Editing a minibinder against an archaeal Fe-S hydro-lyase

The target is an archaeal Fe-S hydro-lyase tartrate dehydratase beta-type catalytic domain-containing protein.

Target sequence: MDEREVSELRAGDVVKVTGEIVTARDKAYARALKILRSGKKLPLNLERAVVYHCGPLAEKNEKGWRIISAGPTTSARMDDMQVEFVRLTGVKALIGKGGVREEVARELSSLGCVYLAFTGGAGVLAARAVKRVSKVFWLELGEAEAVWVLKVEKFGPLIVGVDALGGNLYRR

Starting binder: MVKIIYDGYILHVNSKYYRELIKFIKKKKLKGRKFKTPDGAIEKYKLTSNILTLEYSNGTTRTIIIE

Co-folded model of the target and the binder:
Amino acid sequence: MDEREVSELRAGDVVKVTGEIVTARDKAYARALKILRSGKKLPLNLERAVVYHCGPLAEKNEKGWRIISAGPTTSARMDDMQVEFVRLTGVKALIGKGGVREEVARELSSLGCVYLAFTGGAGVLAARAVKRVSKVFWLELGEAEAVWVLKVEKFGPLIVGVDALGGNLYRR
Amino acid sequence: MVKIIYDGYILHVNSKYYRELIKFIKKKKLKGRKFKTPDGAIEKYKLTSNILTLEYSNGTTRTIIIE
Repeated sequence: MDEREVSELRAGDVVKVTGEIVTARDKAYARALKILRSGKKLPLNLERAVVYHCGPLAEKNEKGWRIISAGPTTSARMDDMQVEFVRLTGVKALIGKGGVREEVARELSSLGCVYLAFTGGAGVLAARAVKRVSKVFWLELGEAEAVWVLKVEKFGPLIVGVDALGGNLYRR
Repeated sequence: MVKIIYDGYILHVNSKYYRELIKFIKKKKLKGRKFKTPDGAIEKYKLTSNILTLEYSNGTTRTIIIE
């Protein structure tokens, strides 16, 4: 049974991620929620995915896209959207920086979704872990606001700030 | 450090929780509710070389690679 594997992470753990992560921030969140609230499907399946709060800087050439910069966006900007987004998509991990407010942390935890964070500017070199761009959606929102599907290797280090067991490093 | 395989992801984890769990398993003293998870209590475990297999009370199994 592969469900809930990220939910075994504990607040304070240090994690690096290898796999496909999906970027989303302000406008992508808002558009996704508008689509989902109307009963329609997103252009990609986010069930059990890892979503990264990030506005990448990218460069297109003859061979496709290359990520120049992929530092985190402050997660609190999405505090009014994150819970519903996770509930409707089945995302199991959010990556960002700066934490989330307490009520958001409790709701994420109850949905089995963990929150992982870059700390202390550690995300400045995050683009180095990006190995290729698999897909991009919603470029018309702006390059930084688009949904980028990125293959990463040992992406991090990240601190588990909110776990699925009630642990929350941003409280007290 | 351990590796956890999750649905197409590899998670490379440095965790006080897993260090403590492994220590107690090696001493064969894993008892009680100290190692609570969303899948319940750990009911069975097997450590062979650097591969730790756990079985939880809800029937879930987990393979953890100890580095």

Every structure and outcome here comes from comparing computed models of the interface, and nothing is measured.

Trial 1. Binder Ile10 pairs its backbone with target Thr18 and rests against it, binder Ser15 hydrogen-bonds to target Asp13, and binder Ile5 has no steady contact. What is your call on Ile5Val, Ile10Lys and Ser15Thr together: keep, cut, or indifferent?

Result: Cut; predicted binding worsens greatly, with no reliable placement on the target. Lysine may support the strand pairing less well than isoleucine, but no edit is isolated.

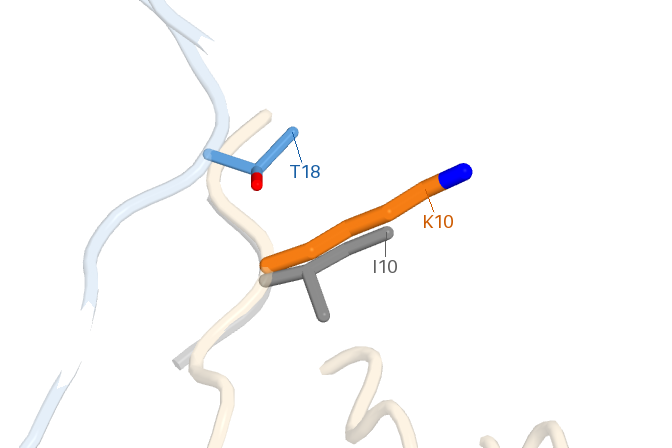
Ile10Lys beside target Thr18, with the old side chain gray, the new one orange and the target blue. Only one of the repeated predictions is pictured each time, with dashes for its possible hydrogen bonds; the discussion ignores those that don't recur across predictions.

Trial 2. Tyr6, in the binder's first strand, lies against target Glu5 and Val6 and hydrogen-bonds to the target's Arg48 backbone. Would you expect Tyr6Leu to loosen the hold?

Result: No, the predicted hold is about unchanged. Leucine only grazes target Glu8, which loses its hydrogen bond from binder Tyr56. The contacts do not explain this tolerance.

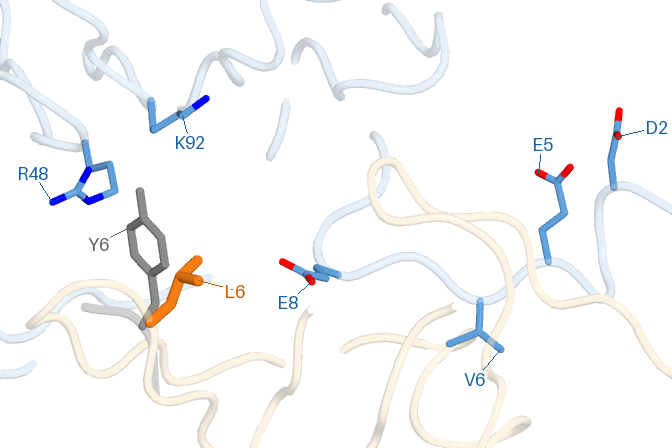
Tyr6Leu near target Glu5, Val6, Glu8 and Arg48.

Trial 3. Arg62, in the binder's fifth strand, touches target Glu5 and forms a salt bridge with target Glu8. Does Arg62Asn bind more tightly than the running best?

Result: No, modelled binding is essentially unchanged. Asparagine hardly reaches either glutamate, but a new hydrogen bond between binder Tyr17 and target Arg10 may compensate.

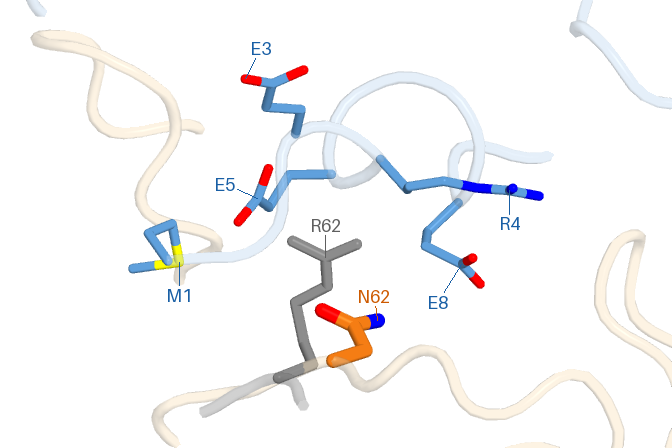
Arg62Asn near target Glu5 and Glu8.

Trial 4. Asp7, in a binder loop, forms a salt bridge with target Arg48. Is Asp7Leu better, worse, or the same as the running best?

Result: About the same, as computed. Leucine still leans on Arg48, so nonpolar contact may offset the lost charge pair.

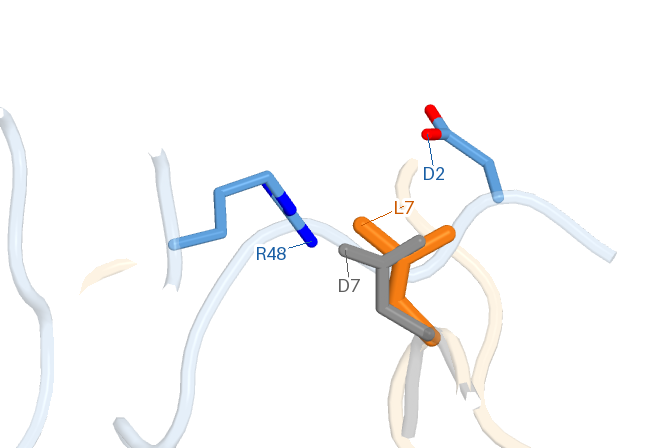
Asp7Leu near target Asp2 and Arg48.

Trial 5. Phe35, in a binder loop, has no lasting target contact. Does binding rise after Phe35Glu?

Result: No, predicted binding falls sharply, and no dependable complex forms. Interface contacts offer no explanation; perhaps the ring supports the binder's own fold.

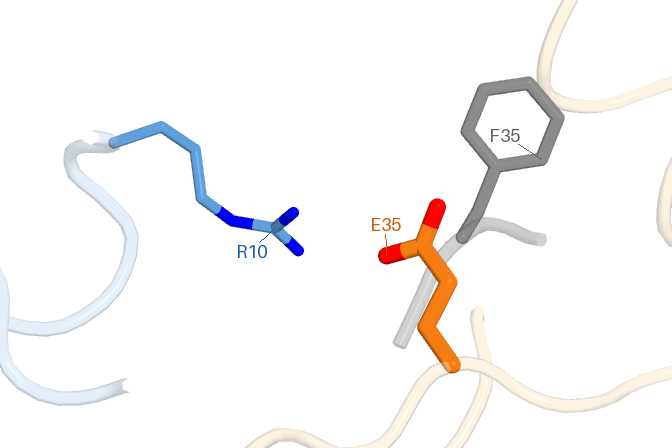
Phe35Glu, overlaid on the earlier pose, near target Arg10.

Trial 6. His12, in the binder's second strand, pairs backbones with target Lys16, touches target Lys154 and hydrogen-bonds to target Thr18. Binder Thr37 brushes target Glu8, Arg10 and Leu165. Do His12Leu and Thr37Ser together do anything to binding?

Result: Yes, they strengthen predicted binding, and this pair replaces the start as the running best. Leucine keeps the pairing and Lys154 contact, serine stays marginal, and binder Asp39 gains a salt bridge with target Arg4. This trial cannot divide the credit.

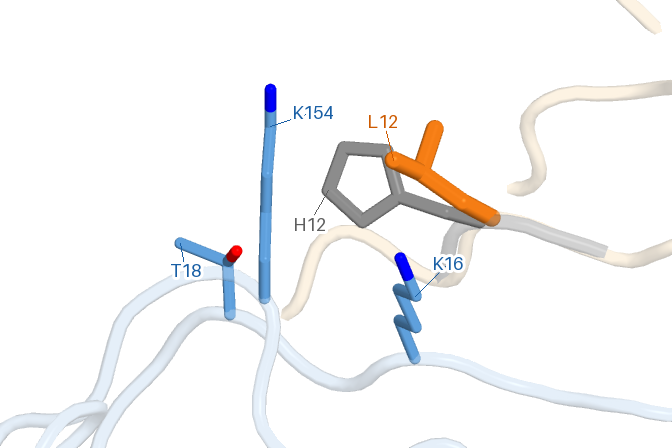
His12Leu near target Lys16, Thr18 and Lys154.

Trial 7. Binder Tyr6 still meets target Glu5, Val6 and the Arg48 backbone. What is your call on Tyr6Leu in this background: keep, cut, or indifferent?

Result: Cut; computed binding worsens severely, and the binder's position becomes uncertain. This design apparently depends on the tyrosine more than the start does.

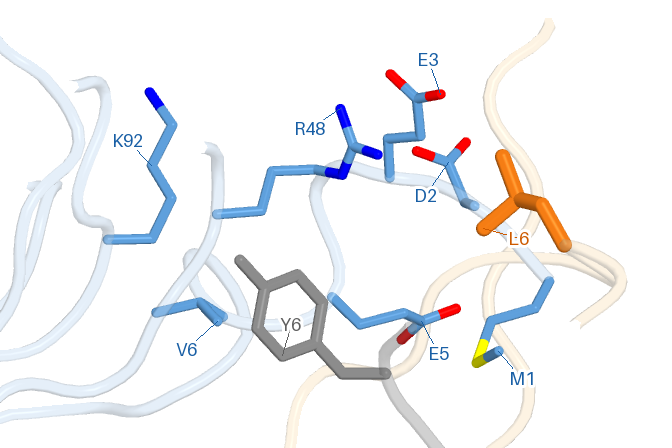
Tyr6Leu, overlaid on the earlier pose, near target Glu5, Val6 and Arg48.

Trial 8. Pro38, in a binder loop, sits against target Leu165. Would you expect Pro38Leu to loosen the hold?

Result: No, it tightens the predicted hold and is carried forward. Leucine meets the same partner, and its larger, more flexible nonpolar side chain may fit it better.

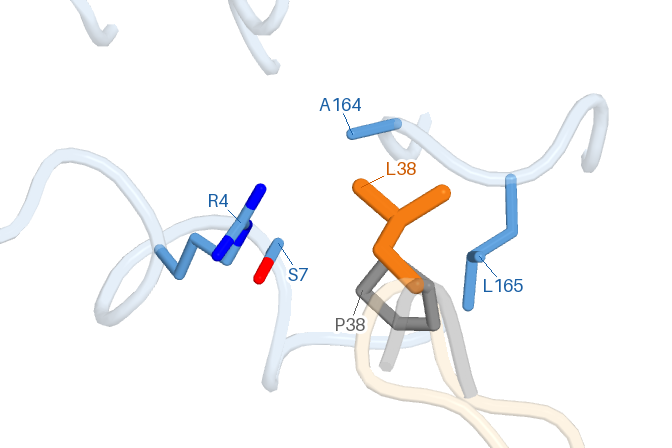
Pro38Leu near target Arg4, Ser7 and Leu165.

Trial 9. Binder Leu12 pairs with target Lys16 and touches target Lys154. Does Leu12His bind more tightly than the running best?

Result: No; predicted binding is weaker, although histidine regains the hydrogen bond to target Thr18. That bond may not repay the cost of stripping water from a polar ring in this background.

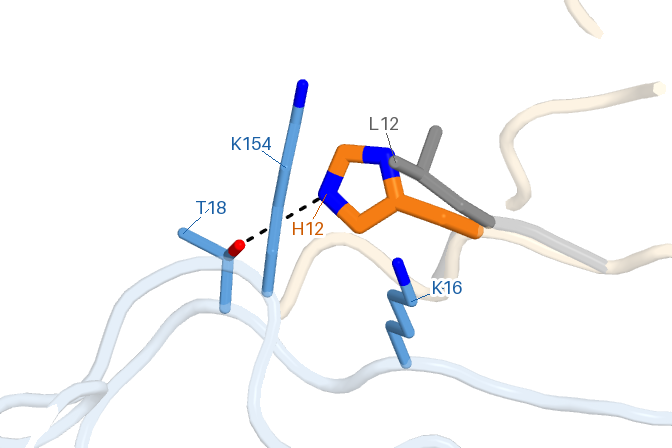
Leu12His near target Lys16, Thr18 and Lys154.

Trial 10. Binder Ile5 grazes target Glu5, binder Gly8 skims target Thr18 and Gly19, and Tyr17 on the binder's helix hydrogen-bonds to target Arg10. Is the combination of Ile5His, Gly8Asn and Tyr17Glu better, worse, or the same?

Result: Far worse in the prediction, with no settled binding mode. Losing the ring against Arg10 or the flexible loop glycine could contribute, but the effects cannot be separated.

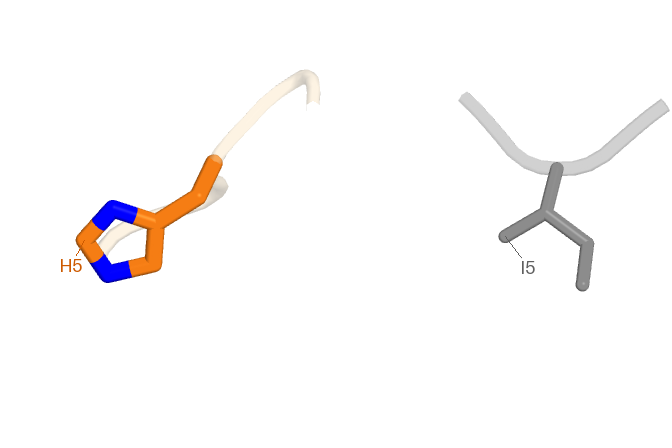
Ile5His, overlaid on the earlier pose, with no target residue close enough to draw.

Trial 11. With Leu38 in place, binder Tyr6 rests on target Glu5 and Val6. Does binding rise after Tyr6Leu?

Result: No, modelled binding falls steeply. Leucine scarcely reaches those residues, and binder Arg62 loses a salt bridge with target Asp2. Here the larger ring may steady the target's N-terminal segment.

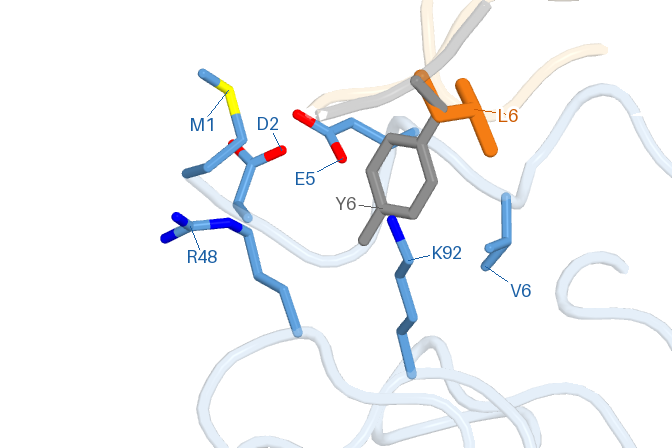
Tyr6Leu near target Asp2, Glu5 and Val6.

Trial 12. Tyr9, in the binder's second strand, nestles against target Val17, Gly19, Glu20 and Val50, hydrogen-bonding to the Glu20 and Val50 backbones. Does Tyr9Phe do anything to binding?

Result: Yes, it weakens predicted binding. Phenylalanine keeps the ring's contacts but loses those hydrogen bonds, suggesting that the hydroxyl helps anchor the strand.

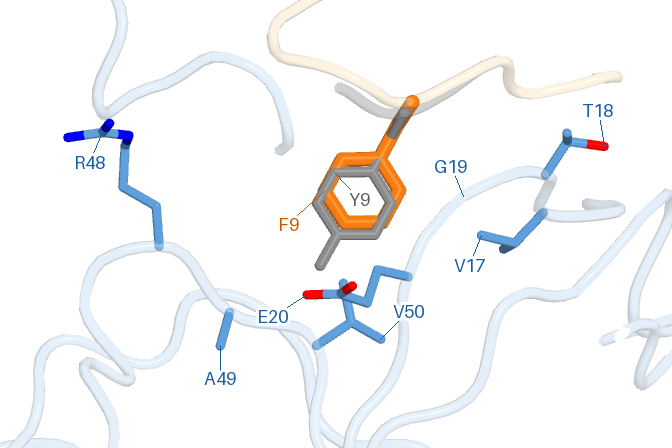
Tyr9Phe near target Val17, Gly19, Glu20 and Val50.

Trial 13. Binder Asp7 touches target Met1 and retains its salt bridge with target Arg48. What is your call on Asp7Phe: keep, cut, or indifferent?

Result: Keep; predicted binding improves, and Phe7 joins the running best. The ring lies among target Glu5, Val6, Arg48 and Lys92. The valine and the hydrocarbon stems of the charged residues probably offer it a broad nonpolar surface.

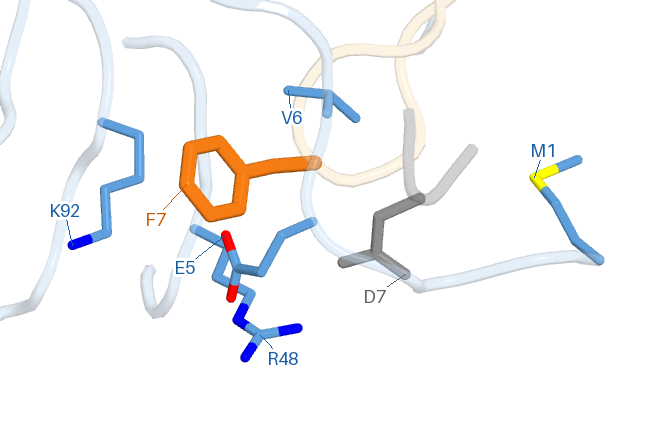
Asp7Phe near target Glu5, Val6, Arg48 and Lys92.

Trial 14. Binder Leu12 still meets target Lys16 and Lys154. With Phe7 in the binder, would you expect Leu12His to loosen the hold?

Result: No, the computed hold is about unchanged, and leucine stays. Histidine keeps the same backbone pairing and Lys154 contact; perhaps Phe7 makes this side chain less important.

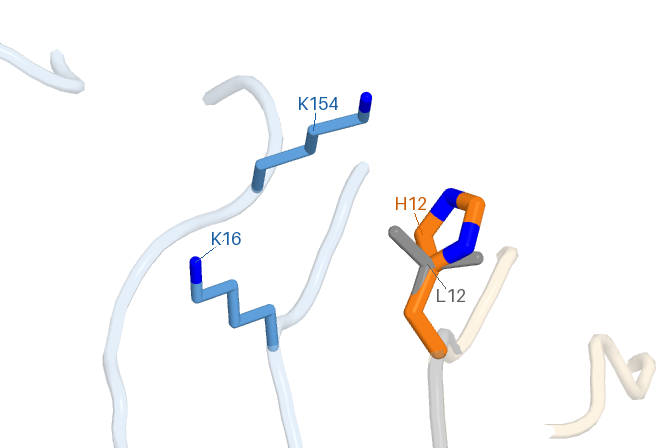
Leu12His near target Lys16 and Lys154.

Trial 15. Binder Tyr17 lies against target Arg10 and hydrogen-bonds to it. Does Tyr17Gln bind more tightly than the running best?

Result: No; predicted binding is much weaker, with no trustworthy placement. Glutamine can hydrogen-bond too, so the aromatic face against arginine is probably what is missed.

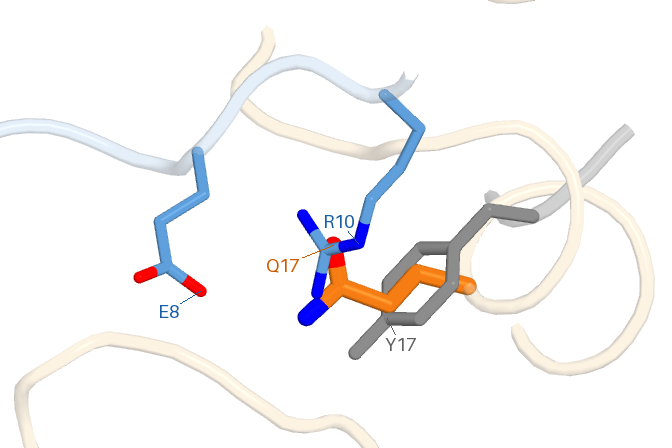
Tyr17Gln, overlaid on the earlier pose, near target Glu8 and Arg10.

Trial 16. Val13, in the binder's second strand, fits against target Leu9, Asp13 and Val15. Is Val13Thr better, worse, or the same?

Result: Far worse as modelled, leaving the complex ill defined. Threonine has nearly valine's shape, so the likely problem is a hydroxyl in a largely nonpolar spot.

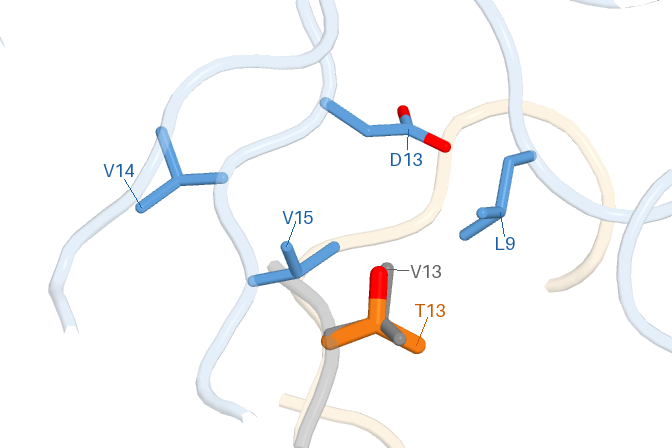
Val13Thr near target Leu9, Asp13 and Val15.

Trial 17. Binder Phe7 contacts target Glu5, Val6, Arg48 and Lys92, binder Leu11 touches target Leu9 and Val17, and binder Ser37 hydrogen-bonds to target Glu8. Does binding rise after Phe7Ile, Leu11Ile and Ser37Thr together?

Result: No, predicted binding drops greatly, with no convincing arrangement. Each new side chain branches close to the backbone and might fit poorly, but none can be singled out.

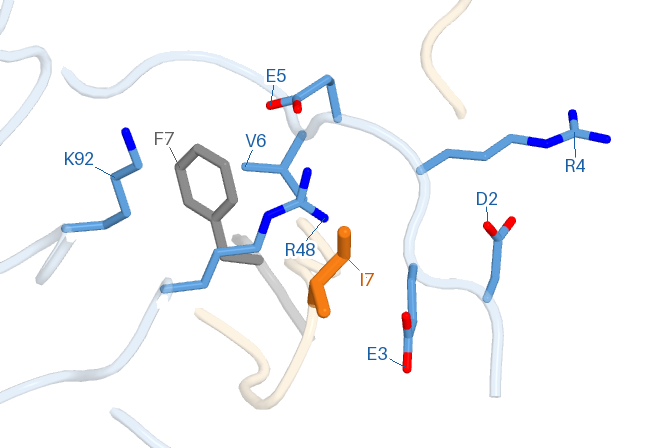
Phe7Ile, overlaid on the earlier pose, near target Glu5, Val6, Arg48 and Lys92.

Trial 18. Binder Leu38 rests on target Glu8 and Leu165, and its backbone hydrogen-bonds to that glutamate. Does Leu38Asp do anything to binding?

Result: Yes, it greatly weakens computed binding. Aspartate only brushes target Arg4 and Leu165. A carboxylate probably suits neither the nonpolar Leu165 nor the acidic Glu8.

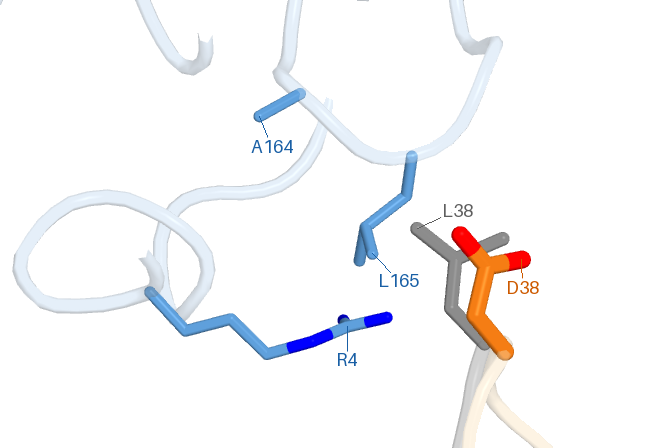
Leu38Asp near target Arg4 and Leu165, with the old binder overlaid on the new pose.

Trial 19. Binder Tyr6 touches target Val6, Leu9 and Lys92, hydrogen-bonding to that lysine's backbone. Binder Leu12 meets target Lys16 and Lys154, while binder Asp39 now has no steady partner. What is your call on Tyr6Leu, Leu12His and Asp39Asn together: keep, cut, or indifferent?

Result: Keep; predicted binding improves, and all three edits are carried forward. Leu6 settles against target Glu8 and Leu9, His12 preserves its position's contacts, and Asn39 meets target Arg4. Binder Phe7 now also reaches target Val50 and may make the tyrosine dispensable, though no single edit can claim the gain.

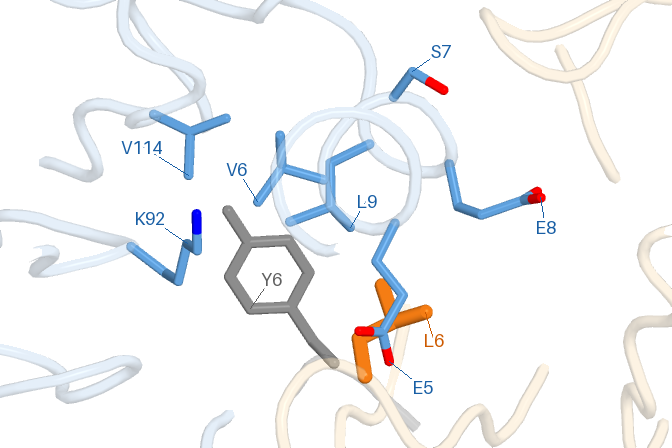
Tyr6Leu near target Val6, Glu8, Leu9 and Lys92.

The best design overall comes from trial 19 and is predicted to bind far better than the start. It carries Tyr6Leu, Asp7Phe, Thr37Ser, Pro38Leu and Asp39Asn.

Final binder: MVKIILFGYILHVNSKYYRELIKFIKKKKLKGRKFKSLNGAIEKYKLTSNILTLEYSNGTTRTIIIE

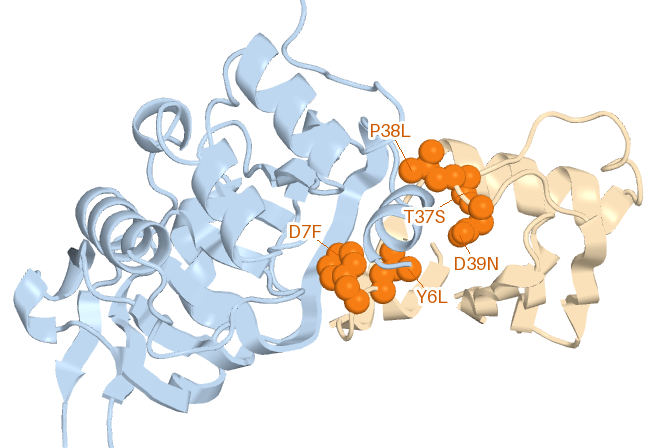
The final complex, with the target pale blue, the binder pale orange and side chains that differ from the start as orange spheres.

So what does this target want? The predictions favor a binder strand whose residues 10, 12 and 14 pair backbones with target Thr18, Lys16 and Val14. Along it, they favor Tyr9, whose hydroxyl reaches the target backbone, and nonpolar Val13. Around it, they favor an aromatic ring at binder position 7 beside target Val6, Arg48 and Lys92, tyrosine at 17 against target Arg10, and leucine at 38 against target Leu165.

Other binder positions depend on context. Leucine beats histidine at 12 before Phe7 arrives but ties afterward, and leucine at 6 is neutral, very costly or part of a gain, depending on the rest of the design. The predictions argue against a polar group at 13, a negative charge at 38, and trading binder Phe35 for an acid, even though it makes no steady contact with the target.